A nanobody against DsrE, mutation by mutation

A leucine sits on a helix of the sulfur reduction protein DsrE from Thermosulfurimonas, a greasy side chain with charged and polar neighbours. That helix and the loops nearby form the site for the nanobody followed here. Every structure is a computer model, and every verdict on whether binding rises, falls or holds is calculated rather than measured.

The target sequence: MRVWVVETPEAWDRLKSKLAELPREEKSEVILIKDQGVVRCPRCDPEPFRYLRQFVLDGGRLVICARSLARYGIPETRPPEFFERVPDGEVFLQELRSQGYRVESV

The starting nanobody: QVQLQESGGGLVQAGGSLRLSCAASGYPFSENAMGWYRQAPGKEREFVAAINRYGRTLYADSVKGRFTISRDNAKNTVYLQMNSLKPEDTAVYYCAAYDMGRGEFAYWGQGTQVTVSS

Predicted complex (target, then binder):
Amino acid sequence: MRVWVVETPEAWDRLKSKLAELPREEKSEVILIKDQGVVRCPRCDPEPFRYLRQFVLDGGRLVICARSLARYGIPETRPPEFFERVPDGEVFLQELRSQGYRVESV
Amino acid sequence: QVQLQESGGGLVQAGGSLRLSCAASGYPFSENAMGWYRQAPGKEREFVAAINRYGRTLYADSVKGRFTISRDNAKNTVYLQMNSLKPEDTAVYYCAAYDMGRGEFAYWGQGTQVTVSS
Repeated sequence: MRVWVVETPEAWDRLKSKLAELPREEKSEVILIKDQGVVRCPRCDPEPFRYLRQFVLDGGRLVICARSLARYGIPETRPPEFFERVPDGEVFLQELRSQGYRVESV
Repeated sequence: QVQLQESGGGLVQAGGSLRLSCAASGYPFSENAMGWYRQAPGKEREFVAAINRYGRTLYADSVKGRFTISRDNAKNTVYLQMNSLKPEDTAVYYCAAYDMGRGEFAYWGQGTQVTVSS
């Protein structure tokens, strides 16, 4: 079990590559978007990022930090609905660590 | 063999509500995503809503806030609650089952007609 942390706008291109390498099977990974990573998320239209839609349909968990959205002036309703909002991405990350998740920066 | 049977379609006045159901058999329902698509006459089939095995939902922009997808794994059934219906929601609604190996919705029901009168 692992969580991929997207903390910069540049990490989105690396995330796309990581998703393209995943086998066609159930996903147990968590993707957490936080800090500067949220700046690019207002353009997360499902069509341009079809790998994110497939990831969620495959059972993957796609999470966005509401505190980070607020810090950058982005309405919490702006990201697509299939992004799960959490109040604080760092608290969420600590919870996953306590559950044995391996944390990987993208 | 996968079988999907929709029900609950019909004629309703604008502003009204309908609830569609889709029972699945021959399919590992609780392990996979389910969805709804629709096709109006002369148009291409379009995405309406989906729900993954953990209950995370996706919606087309045209139905957000009005439609709710849900699932009951004990009954192998997915639902589409349609509120505040508009004439432009008139279509044949199809239940769809996801094939994780193909990365797409690969199994389809026969469809149920929804007609919204003004």

Residues are numbered sequentially along each chain, without an antibody numbering scheme. A script picks the mutations, always in the binder, and each trial is compared with the best version so far, the working design.

Q: Tyr54, in the binder's CDR2 loop, hydrogen bonds to target Glu26 and rests against target Gly59. Does leucine in place of Tyr54 leave binding intact?

A: Yes, predicted binding is essentially untouched. Leucine cannot make the hydrogen bond and only grazes Gly59, and binder Arg56 loses its salt bridge to target Glu84. The tyrosine seems dispensable, but the starting design stays.

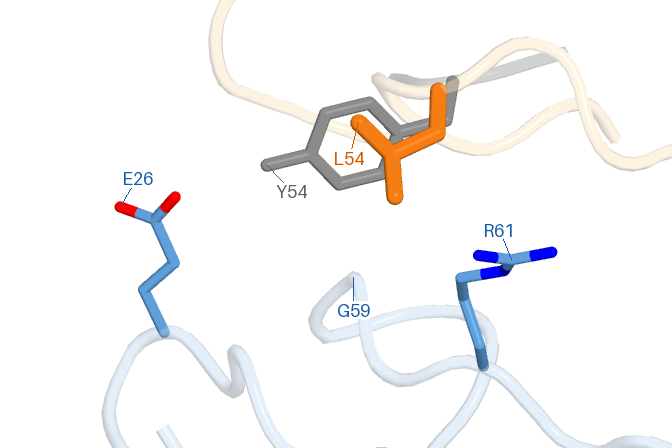
Leucine in place of Tyr54 near target Glu26, Gly59 and Arg61, with the old side chain gray, the new one orange and the target's residues blue. Only one of the repeated predictions is pictured each time, with dashes for its possible hydrogen bonds; the text follows the consensus of the predictions, so the two can differ.

Q: Met100, in CDR3, lies against target Glu25, Glu26 and Asp58, and its backbone hydrogen bonds to target Arg24. What does tryptophan in place of Met100 do to affinity?

A: It sharply reduces predicted affinity, and the model finds no convincing way to dock the binder. A rigid double ring may not fit where flexible methionine does.

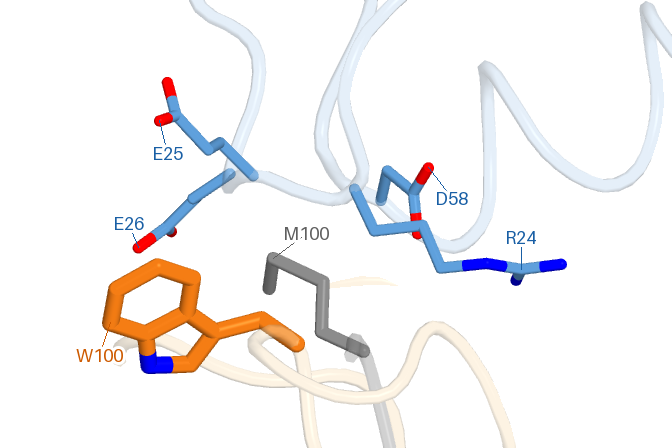
Tryptophan in place of Met100, with target Arg24, Glu25, Glu26 and Asp58.

Q: Is binding lost with threonine in place of Pro28, lysine in place of Arg53, asparagine in place of Tyr54 and arginine in place of Thr57? Pro28, in CDR1, has no steady contact. In CDR2, Arg53 forms a salt bridge with target Glu26, Tyr54 touches Glu26 and Gly59, and Thr57 brushes target Glu81 and Phe82.

A: No, predicted binding is gained, and all four enter the working design. Lys53 keeps the salt bridge, Asn54 hydrogen bonds to the backbone of target Gly59, and Thr28 and Arg57 still make little or no contact. Binder Glu31 now sits near the like-charged Glu26. No single mutation can take the credit.

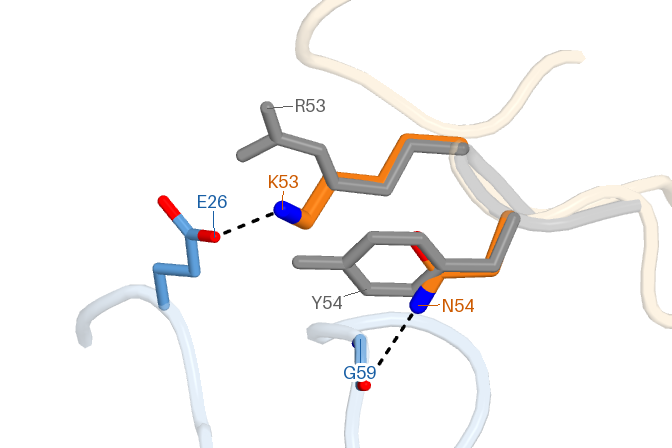
Lysine in place of Arg53 and asparagine in place of Tyr54, with target Glu26 and Gly59.

Q: Tyr98, in CDR3, presses against target Leu57 and Asp58 and hydrogen bonds to the latter. How does asparagine in place of Tyr98 change affinity?

A: It probably lowers it a great deal, by the prediction. Asn98 keeps the hydrogen bond but not the packing. Binder Ala50 meets Leu57, while binder Asn54 loses its bond to target Gly59. The ring's cover over the helix appears to matter.

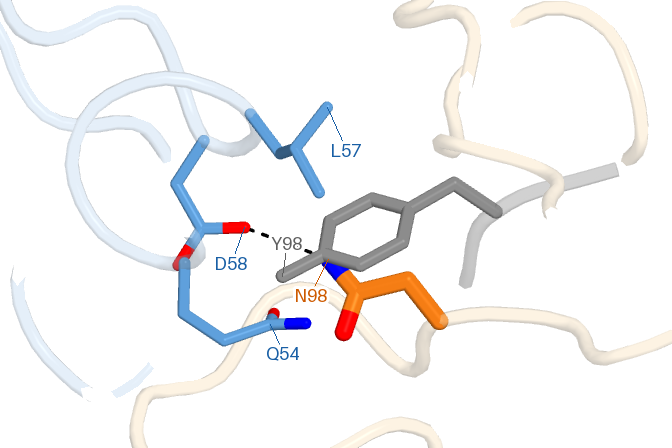
Asparagine in place of Tyr98, with target Gln54, Leu57 and Asp58.

Q: Leu58, in CDR2, nestles against target Arg53 and Phe82. Does tyrosine in place of Leu58 leave binding intact?

A: Yes, computed binding is about the same, and leucine stays. Tyr58 touches target Val56 and Phe82, and binder Phe47 reaches Phe82 too. Binder Arg56, however, gives up its usual packing and approaches the positive target Arg61. The gains and losses may cancel.

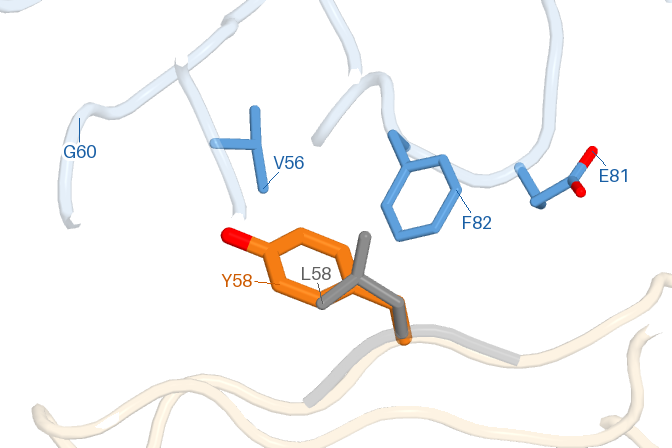
Tyrosine in place of Leu58 near target Val56, Glu81 and Phe82, with the old binder laid onto the new pose.

Q: Arg56, in CDR2, stretches along target Val56, Phe82 and Glu84, forming a salt bridge with the last. What does asparagine in place of Arg56 do to affinity?

A: Predicted affinity falls steeply. Of those partners Asn56 keeps only Val56, and new hydrogen bonds elsewhere, to target Gly60 and Gln54, do not compensate. Asparagine likely lacks the reach and charge this spot suits.

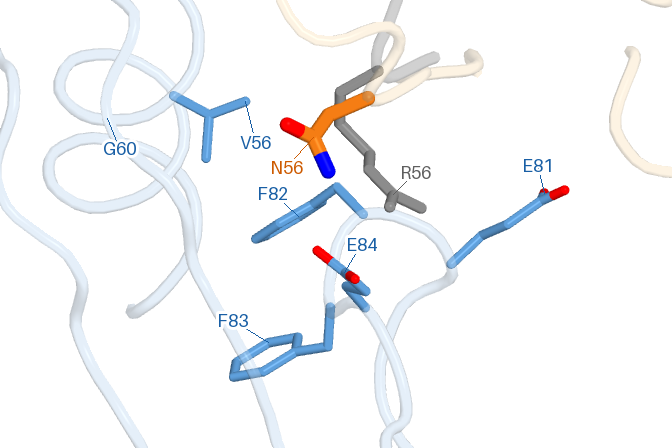
Asparagine in place of Arg56, with target Val56, Phe82 and Glu84.

Q: Is binding lost with tyrosine in place of Lys53, serine in place of Asn54, leucine in place of Arg57 and phenylalanine in place of Tyr98? On the target, the old residues respectively pair with Glu26, bond to the Gly59 backbone, skim Glu81 and Phe82, and cover Leu57 and Asp58.

A: Yes, predicted binding declines greatly, with no reliable pose. Removing two positive charges and the hydroxyl that bonds to Asp58 could be costly, but the effects cannot be separated.

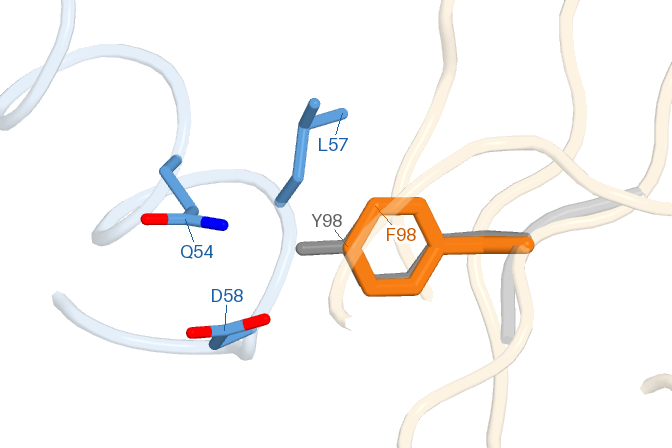
Phenylalanine in place of Tyr98 near target Gln54, Leu57 and Asp58, with the variant laid onto the earlier design's pose.

Q: How does affinity change with proline in place of Ala50, tyrosine in place of Arg57, glutamate in place of Leu58 and phenylalanine in place of Tyr98? Ala50 grazes target Leu57, Arg57 skims Glu81 and Phe82, Leu58 leans on target Arg53 and Phe82, and Tyr98 covers Leu57 and Asp58.

A: It is predicted to drop a long way, and the docking is uncertain. Proline may distort its strand, and glutamate brings charge to a greasy contact. Phe98 features in both collapses, but never alone, so its role is unclear.

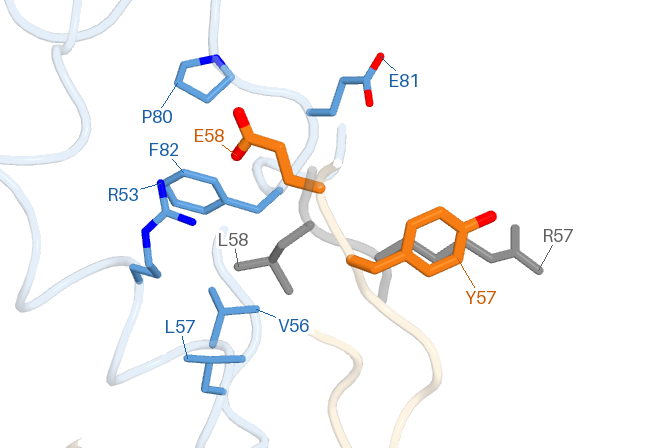
Glutamate in place of Leu58 and tyrosine in place of Arg57, with target Arg53, Glu81 and Phe82.

Q: Does binding stay intact with histidine in place of Arg56, alanine in place of Leu58, asparagine in place of Gly101 and histidine in place of Arg102? The first two both contact target Phe82, with Arg56 also bridging to Glu84, while the CDR3 pair hardly reach target Arg24.

A: No, predicted binding is badly impaired, and no trustworthy complex emerges. Shortening both side chains over Phe82 is a plausible cause, though any of the four may contribute.

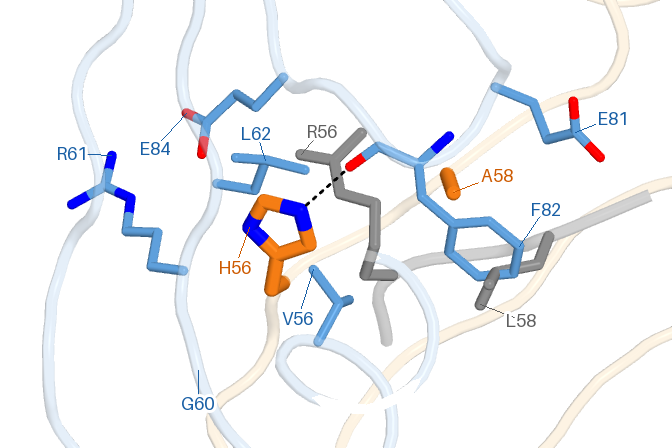
Histidine in place of Arg56 and alanine in place of Leu58, with target Val56, Phe82 and Glu84.

Q: Ala33, in CDR1, now only just meets target Leu57. What does serine in place of Ala33 do to affinity?

A: It reduces predicted affinity. Ser33 hydrogen bonds to target Gln54, but the binder sits in a different pose. A hydroxyl beside the greasy leucine may favor a poorer overall fit.

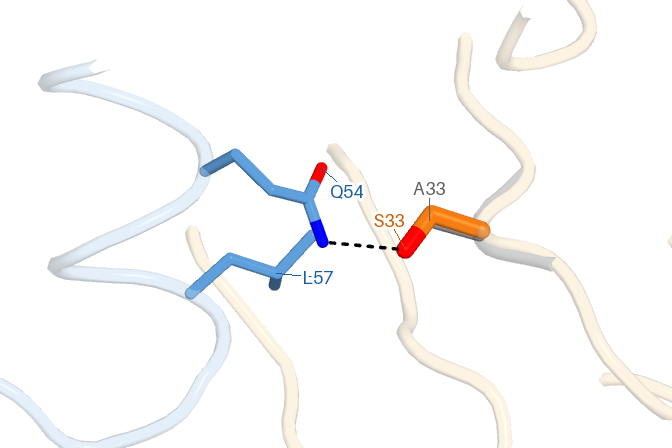
Serine in place of Ala33 near target Gln54 and Leu57, with the old binder laid onto the new pose.

Q: Glu31, in CDR1, lies close to target Glu26, and both are negative. Is binding lost with arginine in place of Glu31?

A: No, it is predicted to strengthen, and Arg31 joins the working design. It forms a salt bridge with Glu26. Simply ending the repulsion could explain the gain, with or without help from the bridge.

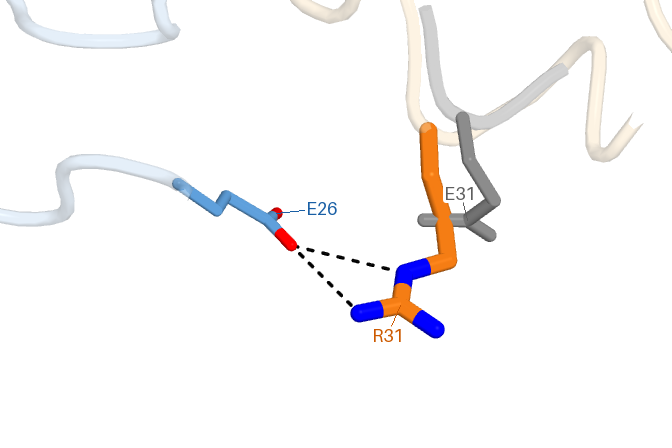
Arginine in place of Glu31, with target Glu26.

Q: Tyr59, just past Leu58 in CDR2, rests on target Glu81 and hydrogen bonds to it through the backbone. How does proline in place of Tyr59 change affinity?

A: It probably raises it, according to the model, and Pro59 is carried forward. Proline still lies against Glu81 but loses the hydrogen bond. The contacts don't explain the gain; a stiffer backbone is one possibility.

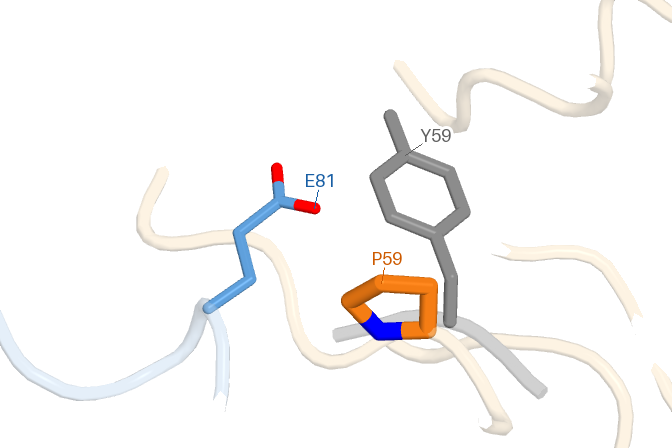
Proline in place of Tyr59, with target Glu81.

Q: Asn52, in CDR2, touches target Val56 and hydrogen bonds to its backbone. Does leucine in place of Asn52 leave binding intact?

A: No, it severely impairs predicted binding. Leu52 contacts target Val56 and Leu57 but cannot make the bond, and binder Asn54 loses its own to target Gly59. New polar contacts around target Glu81 don't make up for this. Asparagine probably anchors the loop to the target's backbone.

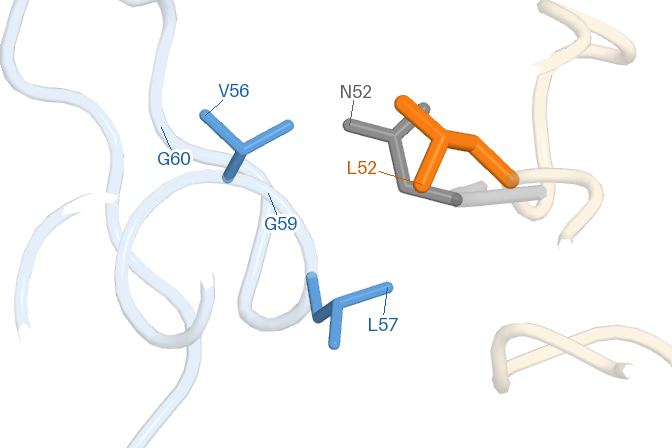
Leucine in place of Asn52, with target Val56, Leu57, Gly59 and Gly60.

Q: Leu58 now fits against target Val56, Leu57 and Phe82. What does phenylalanine in place of Leu58 do to affinity?

A: Computed affinity is much reduced. Phe58 misses Leu57, binder Arg56 nears target Arg61, and binder Lys53 loses its salt bridge to target Glu26. A ring seems to displace its neighbours here. Tyrosine is tolerated in the earlier design, so size alone doesn't explain the drop.

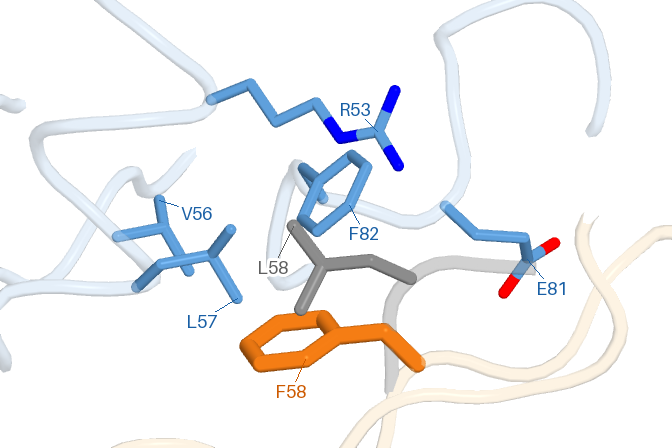
Phenylalanine in place of Leu58, with target Val56, Leu57 and Phe82.

Q: Arg31 holds its salt bridge to target Glu26. Is binding lost with serine in place of Arg31?

A: No, predicted binding is preserved, although Ser31 has no lasting contact. This suggests that the earlier gain comes mostly from removing glutamate. The working design keeps arginine.

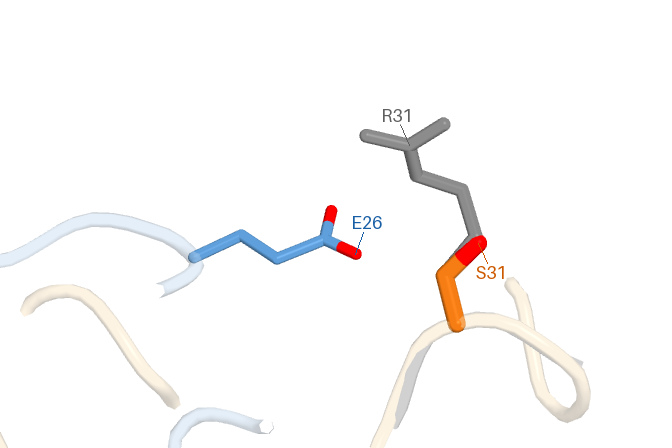
Serine in place of Arg31, with target Glu26.

Q: Tyr98 now hydrogen bonds to target Arg24 as well as Asp58, and still covers Leu57. How does asparagine in place of Tyr98 change affinity in this setting?

A: The prediction is again lower, though less drastically. Asn98 makes no steady contact, and binder Met100 loses its hold on Arg24 and Asp58. Tyrosine may help position the rest of CDR3.

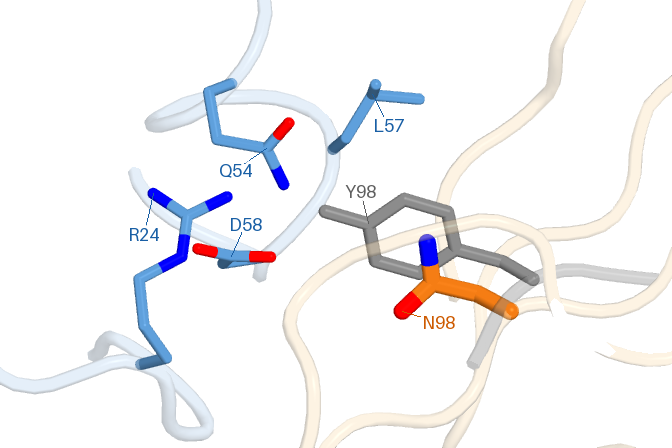
Asparagine in place of Tyr98, with target Arg24, Leu57 and Asp58.

Q: Lys53 lies along target Glu26 and Gly59, with a salt bridge to the glutamate. Does glutamine in place of Lys53 leave binding intact?

A: Yes, modelled binding hardly moves, and lysine stays. Gln53 hydrogen bonds to Glu26, and binder Leu58 picks up target Arg53. A neutral donor seems sufficient, perhaps because binder Arg31 supplies charge nearby.

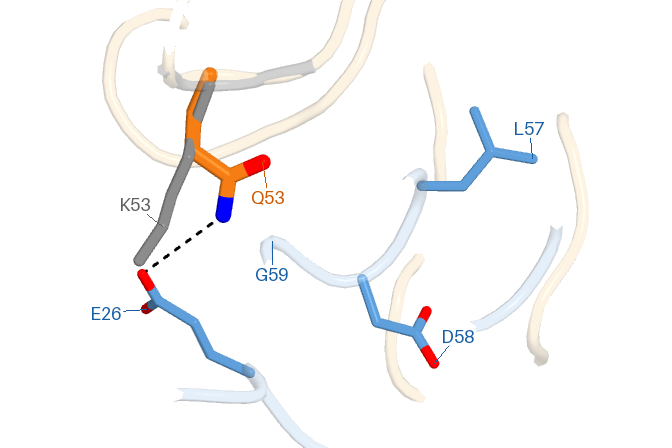
Glutamine in place of Lys53, with target Glu26 and Gly59.

Q: What happens to affinity with isoleucine in place of Arg31, glycine in place of Asn54, aspartate in place of Arg56 and glutamine in place of Gly101? On the target, the old residues respectively pair with Glu26, bond to the Gly59 backbone, span Val56, Phe82 and Glu84, and graze Arg24.

A: Predicted affinity plunges. Ile31 and Gly54 have no steady partners, Gln101 still only grazes Arg24, and Asp56 puts negative charge beside Glu84. That repulsion is a likely contributor, since even neutral asparagine does poorly there, but it is not tested alone.

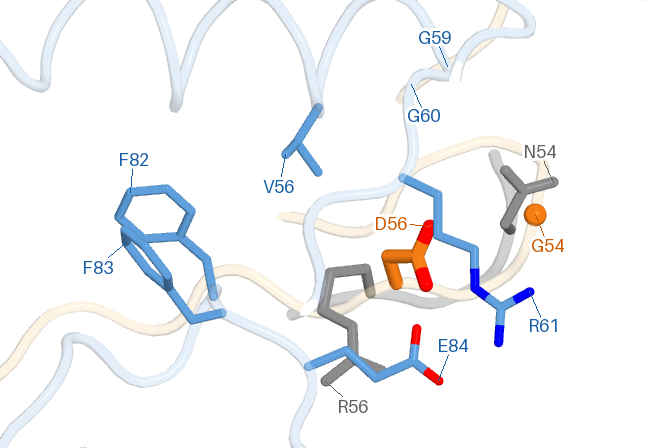
Aspartate in place of Arg56 and glycine in place of Asn54, with target Gly59, Phe82 and Glu84.

Q: Gly101, in CDR3, scarcely reaches target Arg24. Is binding lost with tyrosine in place of Gly101?

A: No, it is predicted to hold about level, and glycine stays. Tyr101 settles against target Glu25 while binder Met100 slips off target Asp58, apparently an even trade.

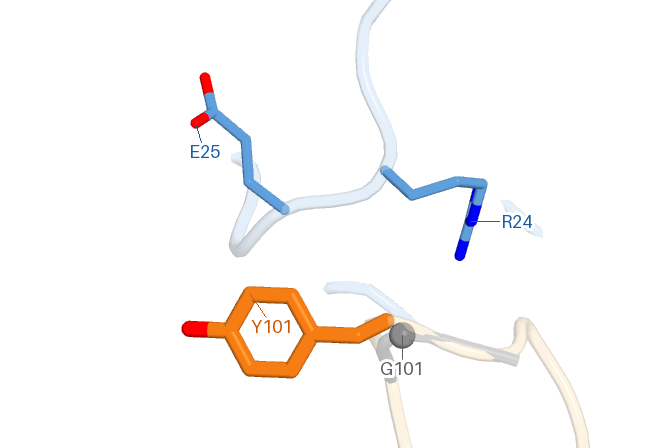
Tyrosine in place of Gly101, with target Arg24 and Glu25.

The best design overall is the one completed by Pro59, also carrying Thr28, Arg31, Lys53, Asn54 and Arg57. Its modelled interface is confident, and its predicted binding is far better than the start's.

Its sequence: QVQLQESGGGLVQAGGSLRLSCAASGYTFSRNAMGWYRQAPGKEREFVAAINKNGRRLPADSVKGRFTISRDNAKNTVYLQMNSLKPEDTAVYYCAAYDMGRGEFAYWGQGTQVTVSS

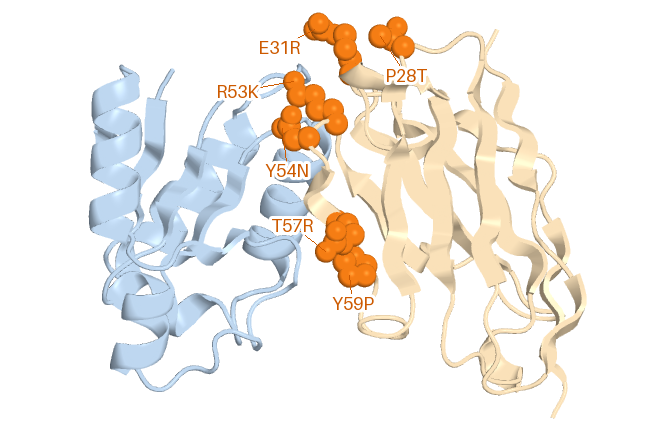
The whole final complex, with the target pale blue, the binder pale orange and the side chains that differ from the start as orange spheres.

So what does DsrE want? The predictions favor covering target Leu57 with binder Tyr98, Phe105 and Leu58, while the tyrosine also hydrogen bonds to target Arg24 and Asp58. They favor a long, positive Arg56 running across target Val56 and Phe82 to Glu84, a small polar Asn52 bonded to the target's backbone, and a flexible Met100 along target Glu25 and Glu26.

Facing Glu26, binder position 31 can be positive or small and neutral, and position 53 can be lysine or glutamine. Beside target Glu81, proline is favored at binder position 59, and binder Arg57 ends up in a salt bridge. Binder positions 54 and 101 look more forgiving.

The predictions argue against acidic side chains facing the target's glutamates, and against shortening binder Arg56 or Tyr98. They also disfavor tryptophan at binder position 100, phenylalanine at 58, leucine at 52 and serine at 33.